# Side-chain replacements in a nanobody against a DUF4177 domain

The surface covered by the binder comprised several strands and adjoining loops of a DUF4177 domain-containing protein from Actinomycetota.

Target sequence: MTAWEYARLEYRSTGSFGTDKFMDWQAVFYYPGGAKNWGTDERFDDIKHLNRAGADGWQVYDRAALLVGQPQRLHMVTYSMKRPTA

Starting nanobody: DVQLVESGGGLVQPGGSLRLSCAASGFISSIYAMGWFRQAPGKEREFIGAIEVGVDPPYYAVSEKGRFTISRDNSKNTLYLQMNSLRPEDTAVYYCAAINSRLYLGFDPEYVDYWGQGTLVTVSS

Predicted complex (target, then binder):
């Protein structure tokens, strides 16, 4: 019987004043030991963070997007992940 | 209800350092994230960086990396901004901000729940 542990990658826009609001993208990884800020990107680039999680054995099983504002814009993508514990 | 009080602003010479403090009081258990903005004369309020409760390390606007460090003392509910190698263009009113929304939308000023009064930093010879 496989036991699972779970994690979540939240990849969300952050405020930036000037000409390009919400241009920066912050990756925060939530795991059984806590949460880590995996950094801020100048443009949307989720693949490098997914590969980082994958290198540590995490497999994505669900993806959700949150849109906000008027007009609607993408604010956040959430990746639900699991890996075997033993 | 949450109150934020900034302190530590003042006059400093170019190349100098200054540490700003933001003391949070009131219903502080509801605070999800705290951060710093600044507003230079005639300019829009500019995001500097923030700490999300339980998340390490702090994050910064891409434009502000290198000279500023954000930290928080959880025992005192105080947010700090350490500013090094200050330049005249750093002259601004510096604001503390807090978010207590369950839906964290970043530090868009429209979604900031609480603002401090601001503390003036002047960098001049």
């Amino acid at each position: 019987m496989t036991a699972w542990e779970y994690a979540r990658l939240e990849y969300r826009s952050t405020g930036s004043f000037g000409t390009d609001k919400f241009m920066d993208w912050q990756a925060v990884f939530y795991y059984p030991g806590g949460a880590k800020n995996w950094g801020t990107d100048e443009r949307f680039d989720d693949i490098k963070h997914l590969n980082r999680a994958g290198a540590d054995g995490w497999q994505v099983y669900d993806r959700a997007a949150l849109l906000v504002g008027q007009p609607q814009r993408l604010h956040m993508v959430t990746y639900s992940m699991k890996r075997p514990t033993a | 209800d949450v109150q934020l009080v900034e302190s530590g602003g003042g006059l400093v010479q170019p190349g100098g350092s200054l540490r700003l403090s933001c003391a949070a009081s009131g219903f502080i258990s509801s605070i999800y994230a705290m951060g710093w903005f600044r507003q230079a004369p005639g300019k829009e309020r500019e995001f500097i960086g923030a700490i999300e409760v339980g998340v390490d390390p702090p994050y910064y606007a891409v434009s502000e990396k290198g000279r500023f460090t954000i930290s928080r003392d959880n025992s005192k509910n105080t947010l700090y901004l350490q500013m090094n190698s200050l330049r005249p263009e750093d002259t601004a009113v510096y604001y503390c901000a807090a978010i207590n929304s369950r839906l964290y939308l970043g530090f868009d000023p429209e979604y900031v729940d609480y603002w401090g009064q601001g503390t003036l930093v002047t960098v001049s010879s």

All structures and effects on binding were computed by structure prediction, and none was measured. Each trial was built on and compared with the baseline, the best design up to that point. Numbering runs sequentially along each chain rather than by an antibody scheme, and residues belong to the nanobody unless labelled as the target's.

## Trial 1: Y59→H, G106→S, P109→V

Y59→H in CDR2, with G106→S and P109→V in CDR3, was predicted to impair binding. Neither this variant nor the starting design could be placed reliably on the target, so contacts offered no explanation. The starting design remained the baseline.

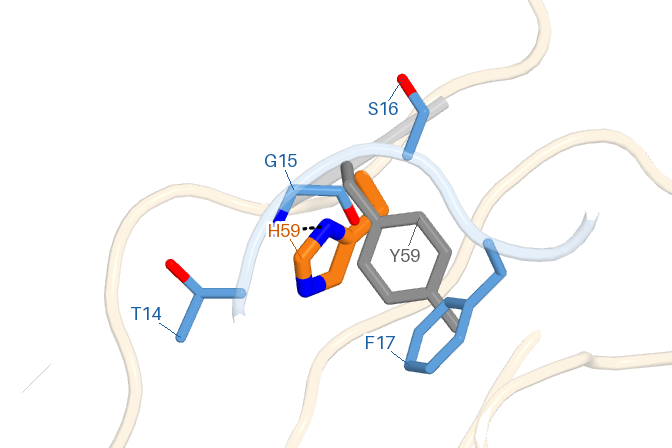
Overlay of Y59→H near target T14, G15, S16 and F17, with the old side chain gray, the new one orange and target residues blue. The close-ups each come from a single predicted structure, whose polar contacts are dashed; the description keeps to bonds found in a majority of the models.

## Trial 2: E52→P, G54→Y, P57→S, G106→L

The CDR2 replacements E52→P, G54→Y and P57→S, together with G106→L, were computed to be unfavorable. Each added or removed a proline or glycine and may have altered loop shape, but the binding mode remained uncertain.

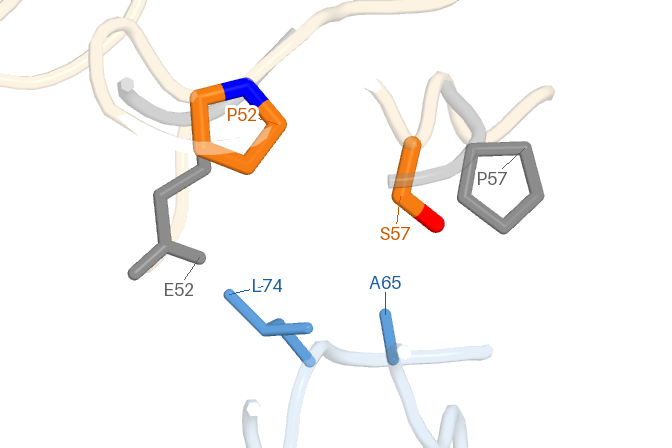
Overlay of E52→P and P57→S near target A65 and L74.

## Trial 3: Y32→N, Y59→F

Y32→N in CDR1 and Y59→F in CDR2 were predicted to improve binding, and both entered the baseline. A defined complex emerged, in which F59 lay against target Q26 and N32 made no consistent contact. Removing the hydroxyl may have let ring 59 pack without burying a polar group, although an indirect contribution from N32 could not be excluded.

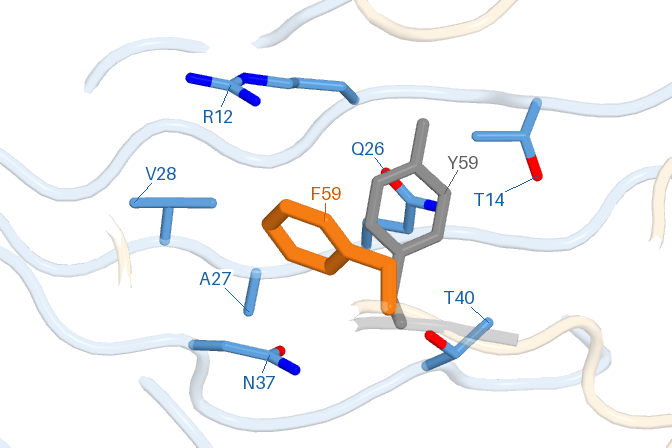
Y59→F with target Q26, V28, N37 and neighbors.

## Trial 4: N32→Y, F59→Y, R102→W, F107→Y

Predicted affinity was much lower when the reversions N32→Y and F59→Y accompanied R102→W and F107→Y in CDR3. In the baseline, F59 had rested on target Q26, F107 had grazed target T14 and G15, and R102 had no stable partner. The variant lost its defined placement, as might be expected from restoring the starting tyrosines, though the bulkier CDR3 could also have contributed.

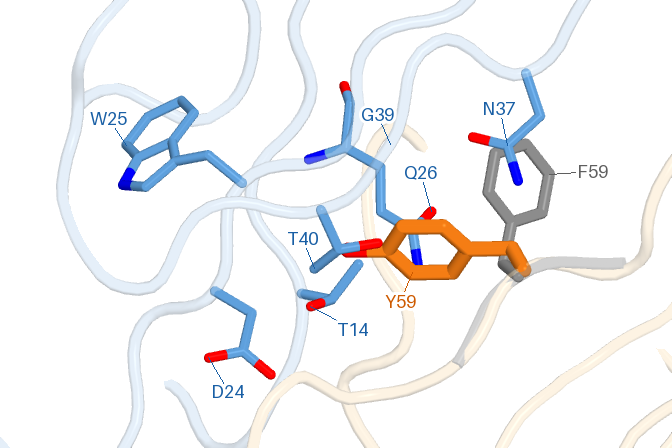
Overlay of F59→Y near target Q26, N37 and T40.

## Trial 5: P58→S, F107→Y, Y111→V

P58→S, F107→Y and Y111→V were predicted to be very harmful. The P58 backbone had hydrogen-bonded to target N37, while F107 had lightly touched target T14 and G15, and Y111 target F17 and V68. No reliable complex was obtained. Serine retains a backbone carbonyl but lacks proline's rigidity, so a loosened CDR2 was one possible cause.

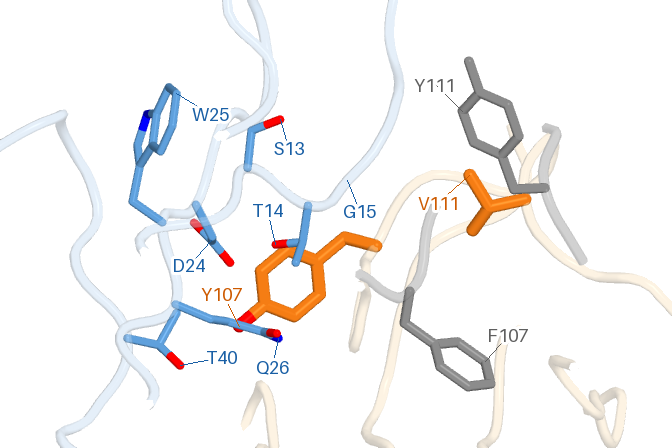
Overlay of F107→Y and Y111→V near target T14, G15 and Q26.

## Trial 6: D56→E, Y104→F, P109→E

D56→E, Y104→F and P109→E were predicted to be harmless but brought no gain, and were not kept. E56 preserved the backbone hydrogen bond with target N37 but lost the salt bridge to target K36. F104 lay against target R12 as the tyrosine had, and position 109 exchanged a glancing contact with target G15 for packing on target F17. Losses and gains may have balanced.

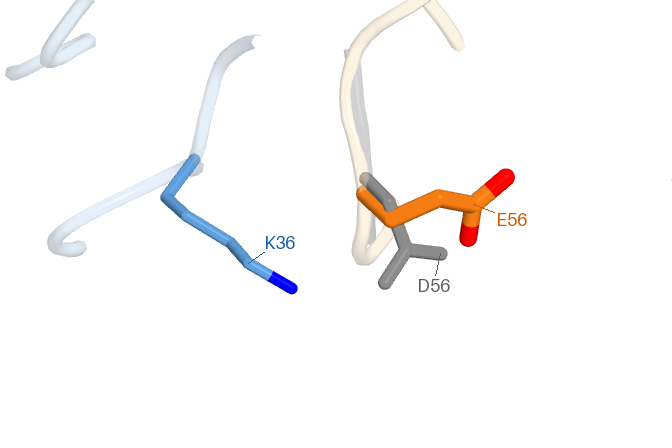
D56→E beside target K36.

## Trial 7: D56→S, G106→Q

D56→S with G106→Q was predicted to weaken binding greatly. D56 had paired with target K36 and bonded to the target N37 backbone, while G106 had just reached target H75. The variant had no dependable placement. Because the salt bridge had seemed dispensable in trial 6, the loss of negative charge or of glycine's compactness was a likelier cause than loss of that particular pairing.

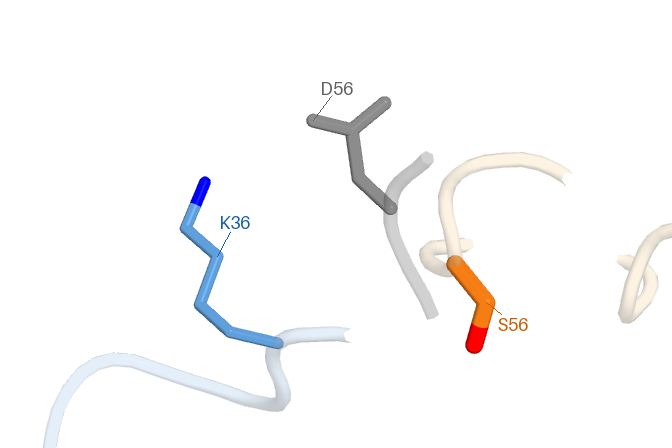
Overlay of D56→S beside target K36.

## Trial 8: D56→E, Y104→F, D108→S

D56→E, Y104→F and D108→S were predicted to strengthen binding greatly, and all were carried forward. E56 and F104 behaved as in trial 6. S108 kept the aspartate's packing against target F17 and added a hydrogen bond to the target G15 backbone.

Elsewhere, framework E44 and F47 gained contacts with target T19 and T14, respectively, and E110 with target S16, while L105 stopped packing against target H75. The comparison with trial 6 pointed to the serine, although position 109 also differed. A small hydroxyl can donate a hydrogen bond to backbone carbonyls that would repel a carboxylate.

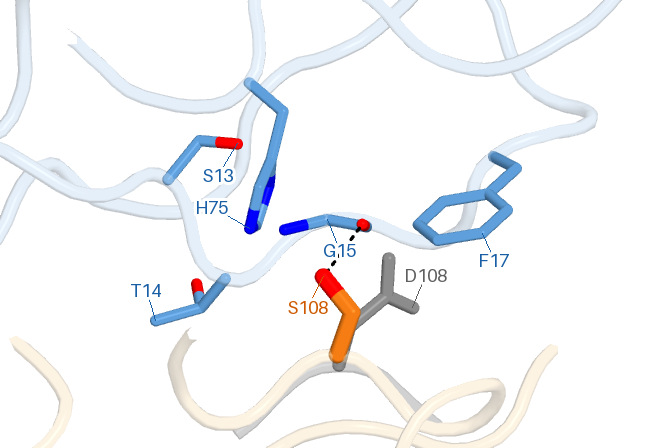
D108→S with target S13, T14, G15 and F17.

## Trial 9: G54→L, E110→I

G54→L and E110→I were computed to be strongly unfavorable. G54 had skimmed target A35, and E110 had lain along target S16 and F17, hydrogen-bonding to the latter's backbone. The complex became ill defined, perhaps because isoleucine's side chain cannot hydrogen-bond or because leucine crowded CDR2.

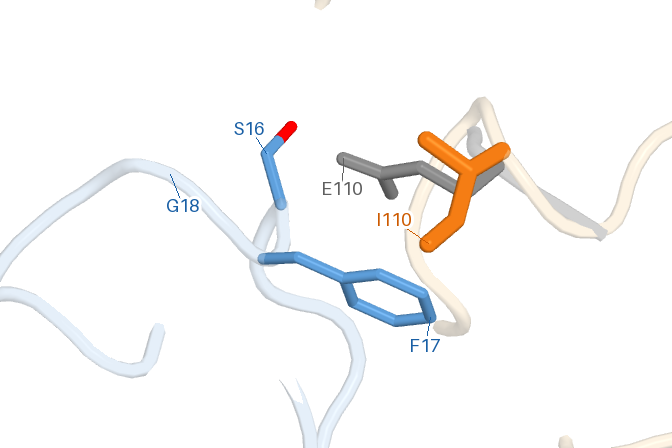
Overlay of E110→I near target S16, F17 and G18.

## Trial 10: F59→Y, S108→D

The reversions F59→Y and S108→D gave much lower predicted affinity. The nanobody shifted, and Y59 retained target Q26 but lost the phenylalanine's contacts with target V28 and N37. D108 lost the hydrogen bond to target G15 and only brushed that loop. Packing of F47 on target T14 and E110 on target S16 disappeared, as did a backbone hydrogen bond from Y60 to target T40. The added hydroxyl and charge may both have been hard to bury.

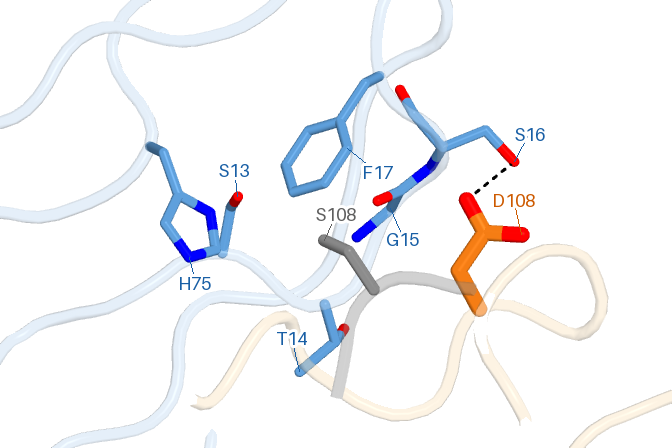
S108→D with target G15, S16, F17 and neighbors.

## Trial 11: P57→L, P109→T, Y111→L

P57→L, P109→T and Y111→L were predicted to impair binding severely. P57 had packed against and hydrogen-bonded to target N37, P109 had grazed target T14 and S16, and Y111 had rested on target F17 and H75. No clear binding mode remained, possibly because removing prolines loosened both CDR2 and CDR3.

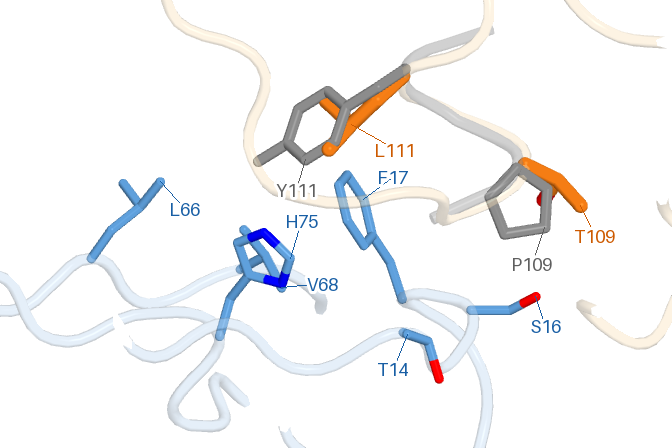
Overlay of Y111→L and P109→T near target S16, F17 and H75.

## Trial 12: V55→I, E56→K, G106→D, F107→L

Together, V55→I, E56→K, G106→D and F107→L were predicted to be very harmful. V55 had nestled among target V28, K36 and N37, beside the backbone bond from E56 to target N37. G106 had lightly met target R12, and F107 had lain on target Q26. The variant could not be placed confidently. Repulsion between K56 and target K36 was plausible but was not tested alone.

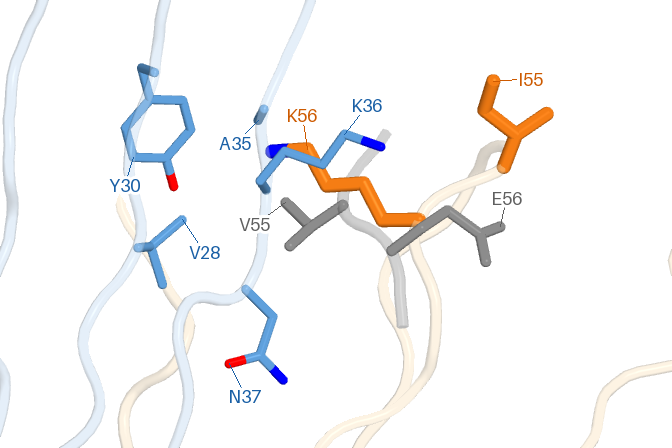
Overlay of E56→K and V55→I near target V28, K36 and N37.

## Trial 13: F59→Y, P109→E

F59→Y with P109→E was predicted to weaken binding. Where proline had made only marginal contact, E109 hydrogen-bonded to target G15 and S16. However, ring 59 lost target V28, F47 lost target T14, E110 lost target S16, and E52 no longer bonded to target Y30. The resemblance to trial 10 suggested that the hydroxyl at 59 disturbed the wider interface.

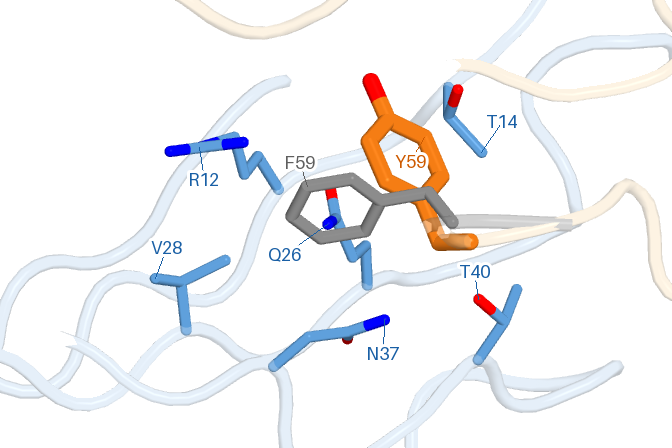
F59→Y with target Q26, V28 and N37.

## Trial 14: I28→T, L103→F, Y111→G, D113→N

I28→T in CDR1, with L103→F, Y111→G and D113→N in CDR3, was computed to be favorable, and the variant became the baseline. Positions 28, 103 and 113 had no persistent target contact before or after, and G111 gave up the tyrosine's packing on target F17 and H75. S108, however, gained a hydrogen bond to the target S13 backbone. Contacts at the replaced positions did not explain the gain, which may have reflected a resettling of CDR3.

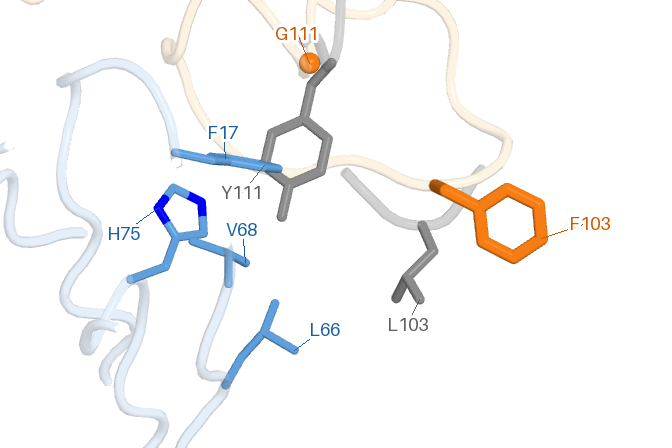
Y111→G and L103→F with target F17, L66, V68 and H75.

## Trial 15: P58→H, F104→E

Predicted affinity was far lower with P58→H and F104→E. P58 had made a backbone hydrogen bond to target N37, and F104 had lain against target R12. Although glutamate could in principle pair with arginine, no reliable complex formed, suggesting that the aromatic face, the rigid proline or both mattered.

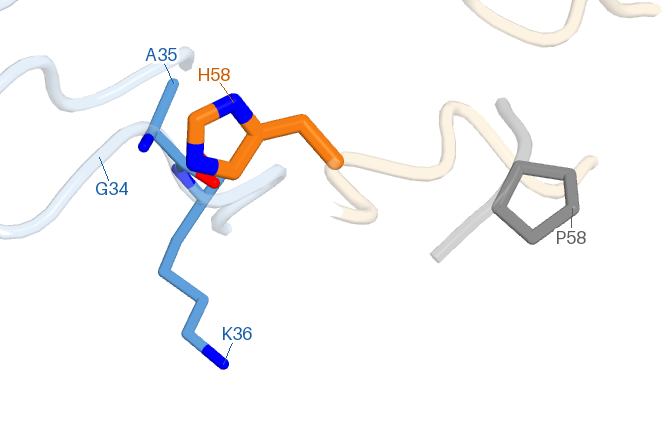
Overlay of P58→H near target G34, A35 and K36.

## Trial 16: G54→L, P58→N, S108→Q

G54→L, P58→N and S108→Q were computed to be highly unfavorable. G54 had bordered target A35, P58 had bonded to target N37, and S108 had bonded to the backbone of target S13, T14 and G15. Placement became uncertain. Glutamine may have been too long for the serine's niche, but changes at 54 and 58 had also featured in earlier predicted losses.

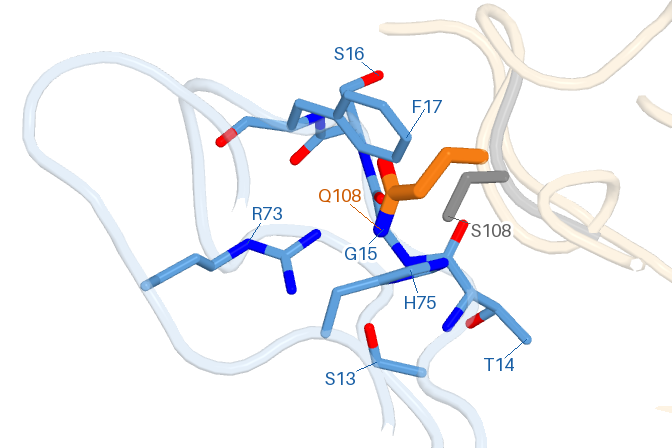
Overlay of S108→Q near target S13, T14, G15 and F17.

## Trial 17: E56→N, L105→Q

E56→N and L105→Q were predicted to weaken binding sharply. E56 and L105 had used their backbones to hydrogen-bond to target N37 and H75, respectively, so these contacts did not directly explain why the variant lacked a defined placement. Lost charge near target K36 or lost hydrophobicity in CDR3 may have been responsible.

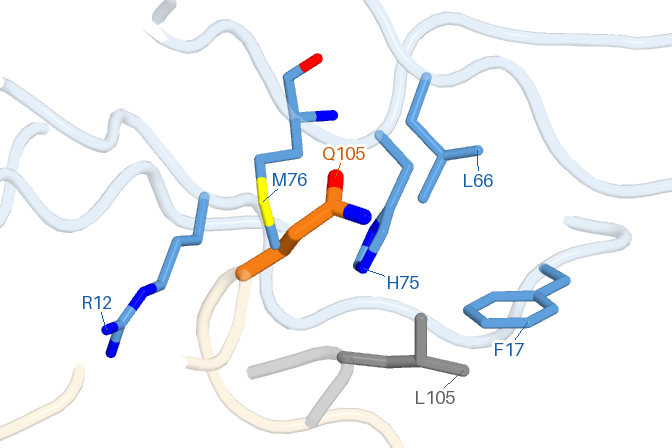
Overlay of L105→Q near target L66, H75 and M76.

## Trial 18: G106→L, F107→D, S108→N, E110→M

G106→L, F107→D, S108→N and E110→M were predicted to be severely harmful. G106 and F107 had made only light contacts around target R12, whereas S108 and E110 had hydrogen-bonded to the target backbone between S13 and F17. No convincing complex remained, plausibly because this polar network was disrupted.

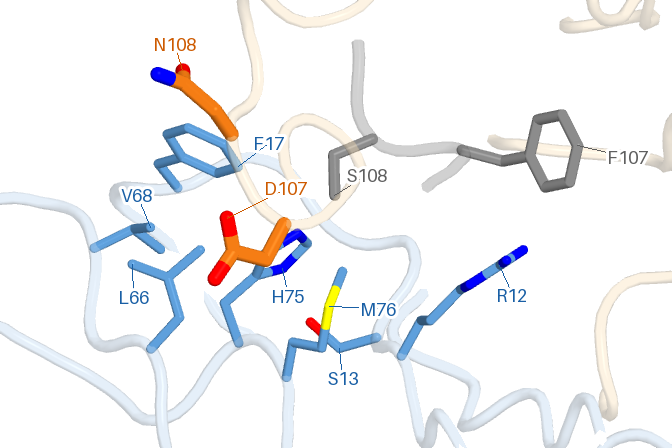
Overlay of F107→D and S108→N near target R12, S13 and F17.

## The final design and what the predictions favored

The best design came from trial 14 and carried I28→T, Y32→N, D56→E, Y59→F, L103→F, Y104→F, D108→S, Y111→G and D113→N. Its predicted affinity was far higher than that of the starting design, and its interface was modelled with moderate confidence.

Final nanobody: DVQLVESGGGLVQPGGSLRLSCAASGFTSSINAMGWFRQAPGKEREFIGAIEVGVEPPFYAVSEKGRFTISRDNSKNTLYLQMNSLRPEDTAVYYCAAINSRFFLGFSPEGVNYWGQGTLVTVSS

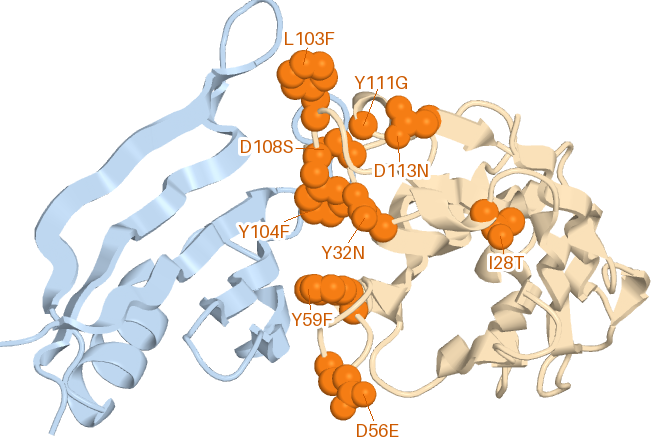
The final complex, with the target pale blue, the nanobody pale orange and side chains that differ from the start as orange spheres.

On the target strands, the predictions favored a CDR2 whose backbone at 56–58 hydrogen-bonded to target N37, flanked by nonpolar V55 and F59 against target V28. Acidic E52 paired with target R12 and bonded to target Y30, while an aromatic ring at 104 also met that arginine.

Along target S13–F17, they favored side chains able to bond to exposed backbone, namely a small, neutral serine at 108 and glutamate at 110. The L105 backbone engaged target H75, and framework E44, E46, F47 and V62 extended the interface over the target loops. A large side chain at 111 was unnecessary in the final design.

The predictions disfavored tyrosine at 59 and aspartate or longer side chains at 108. They also disfavored variants that replaced G54, G106, P57, P58 or E110, or removed the acid at 56. Because every trial combined replacements, these preferences at individual positions remained inferences.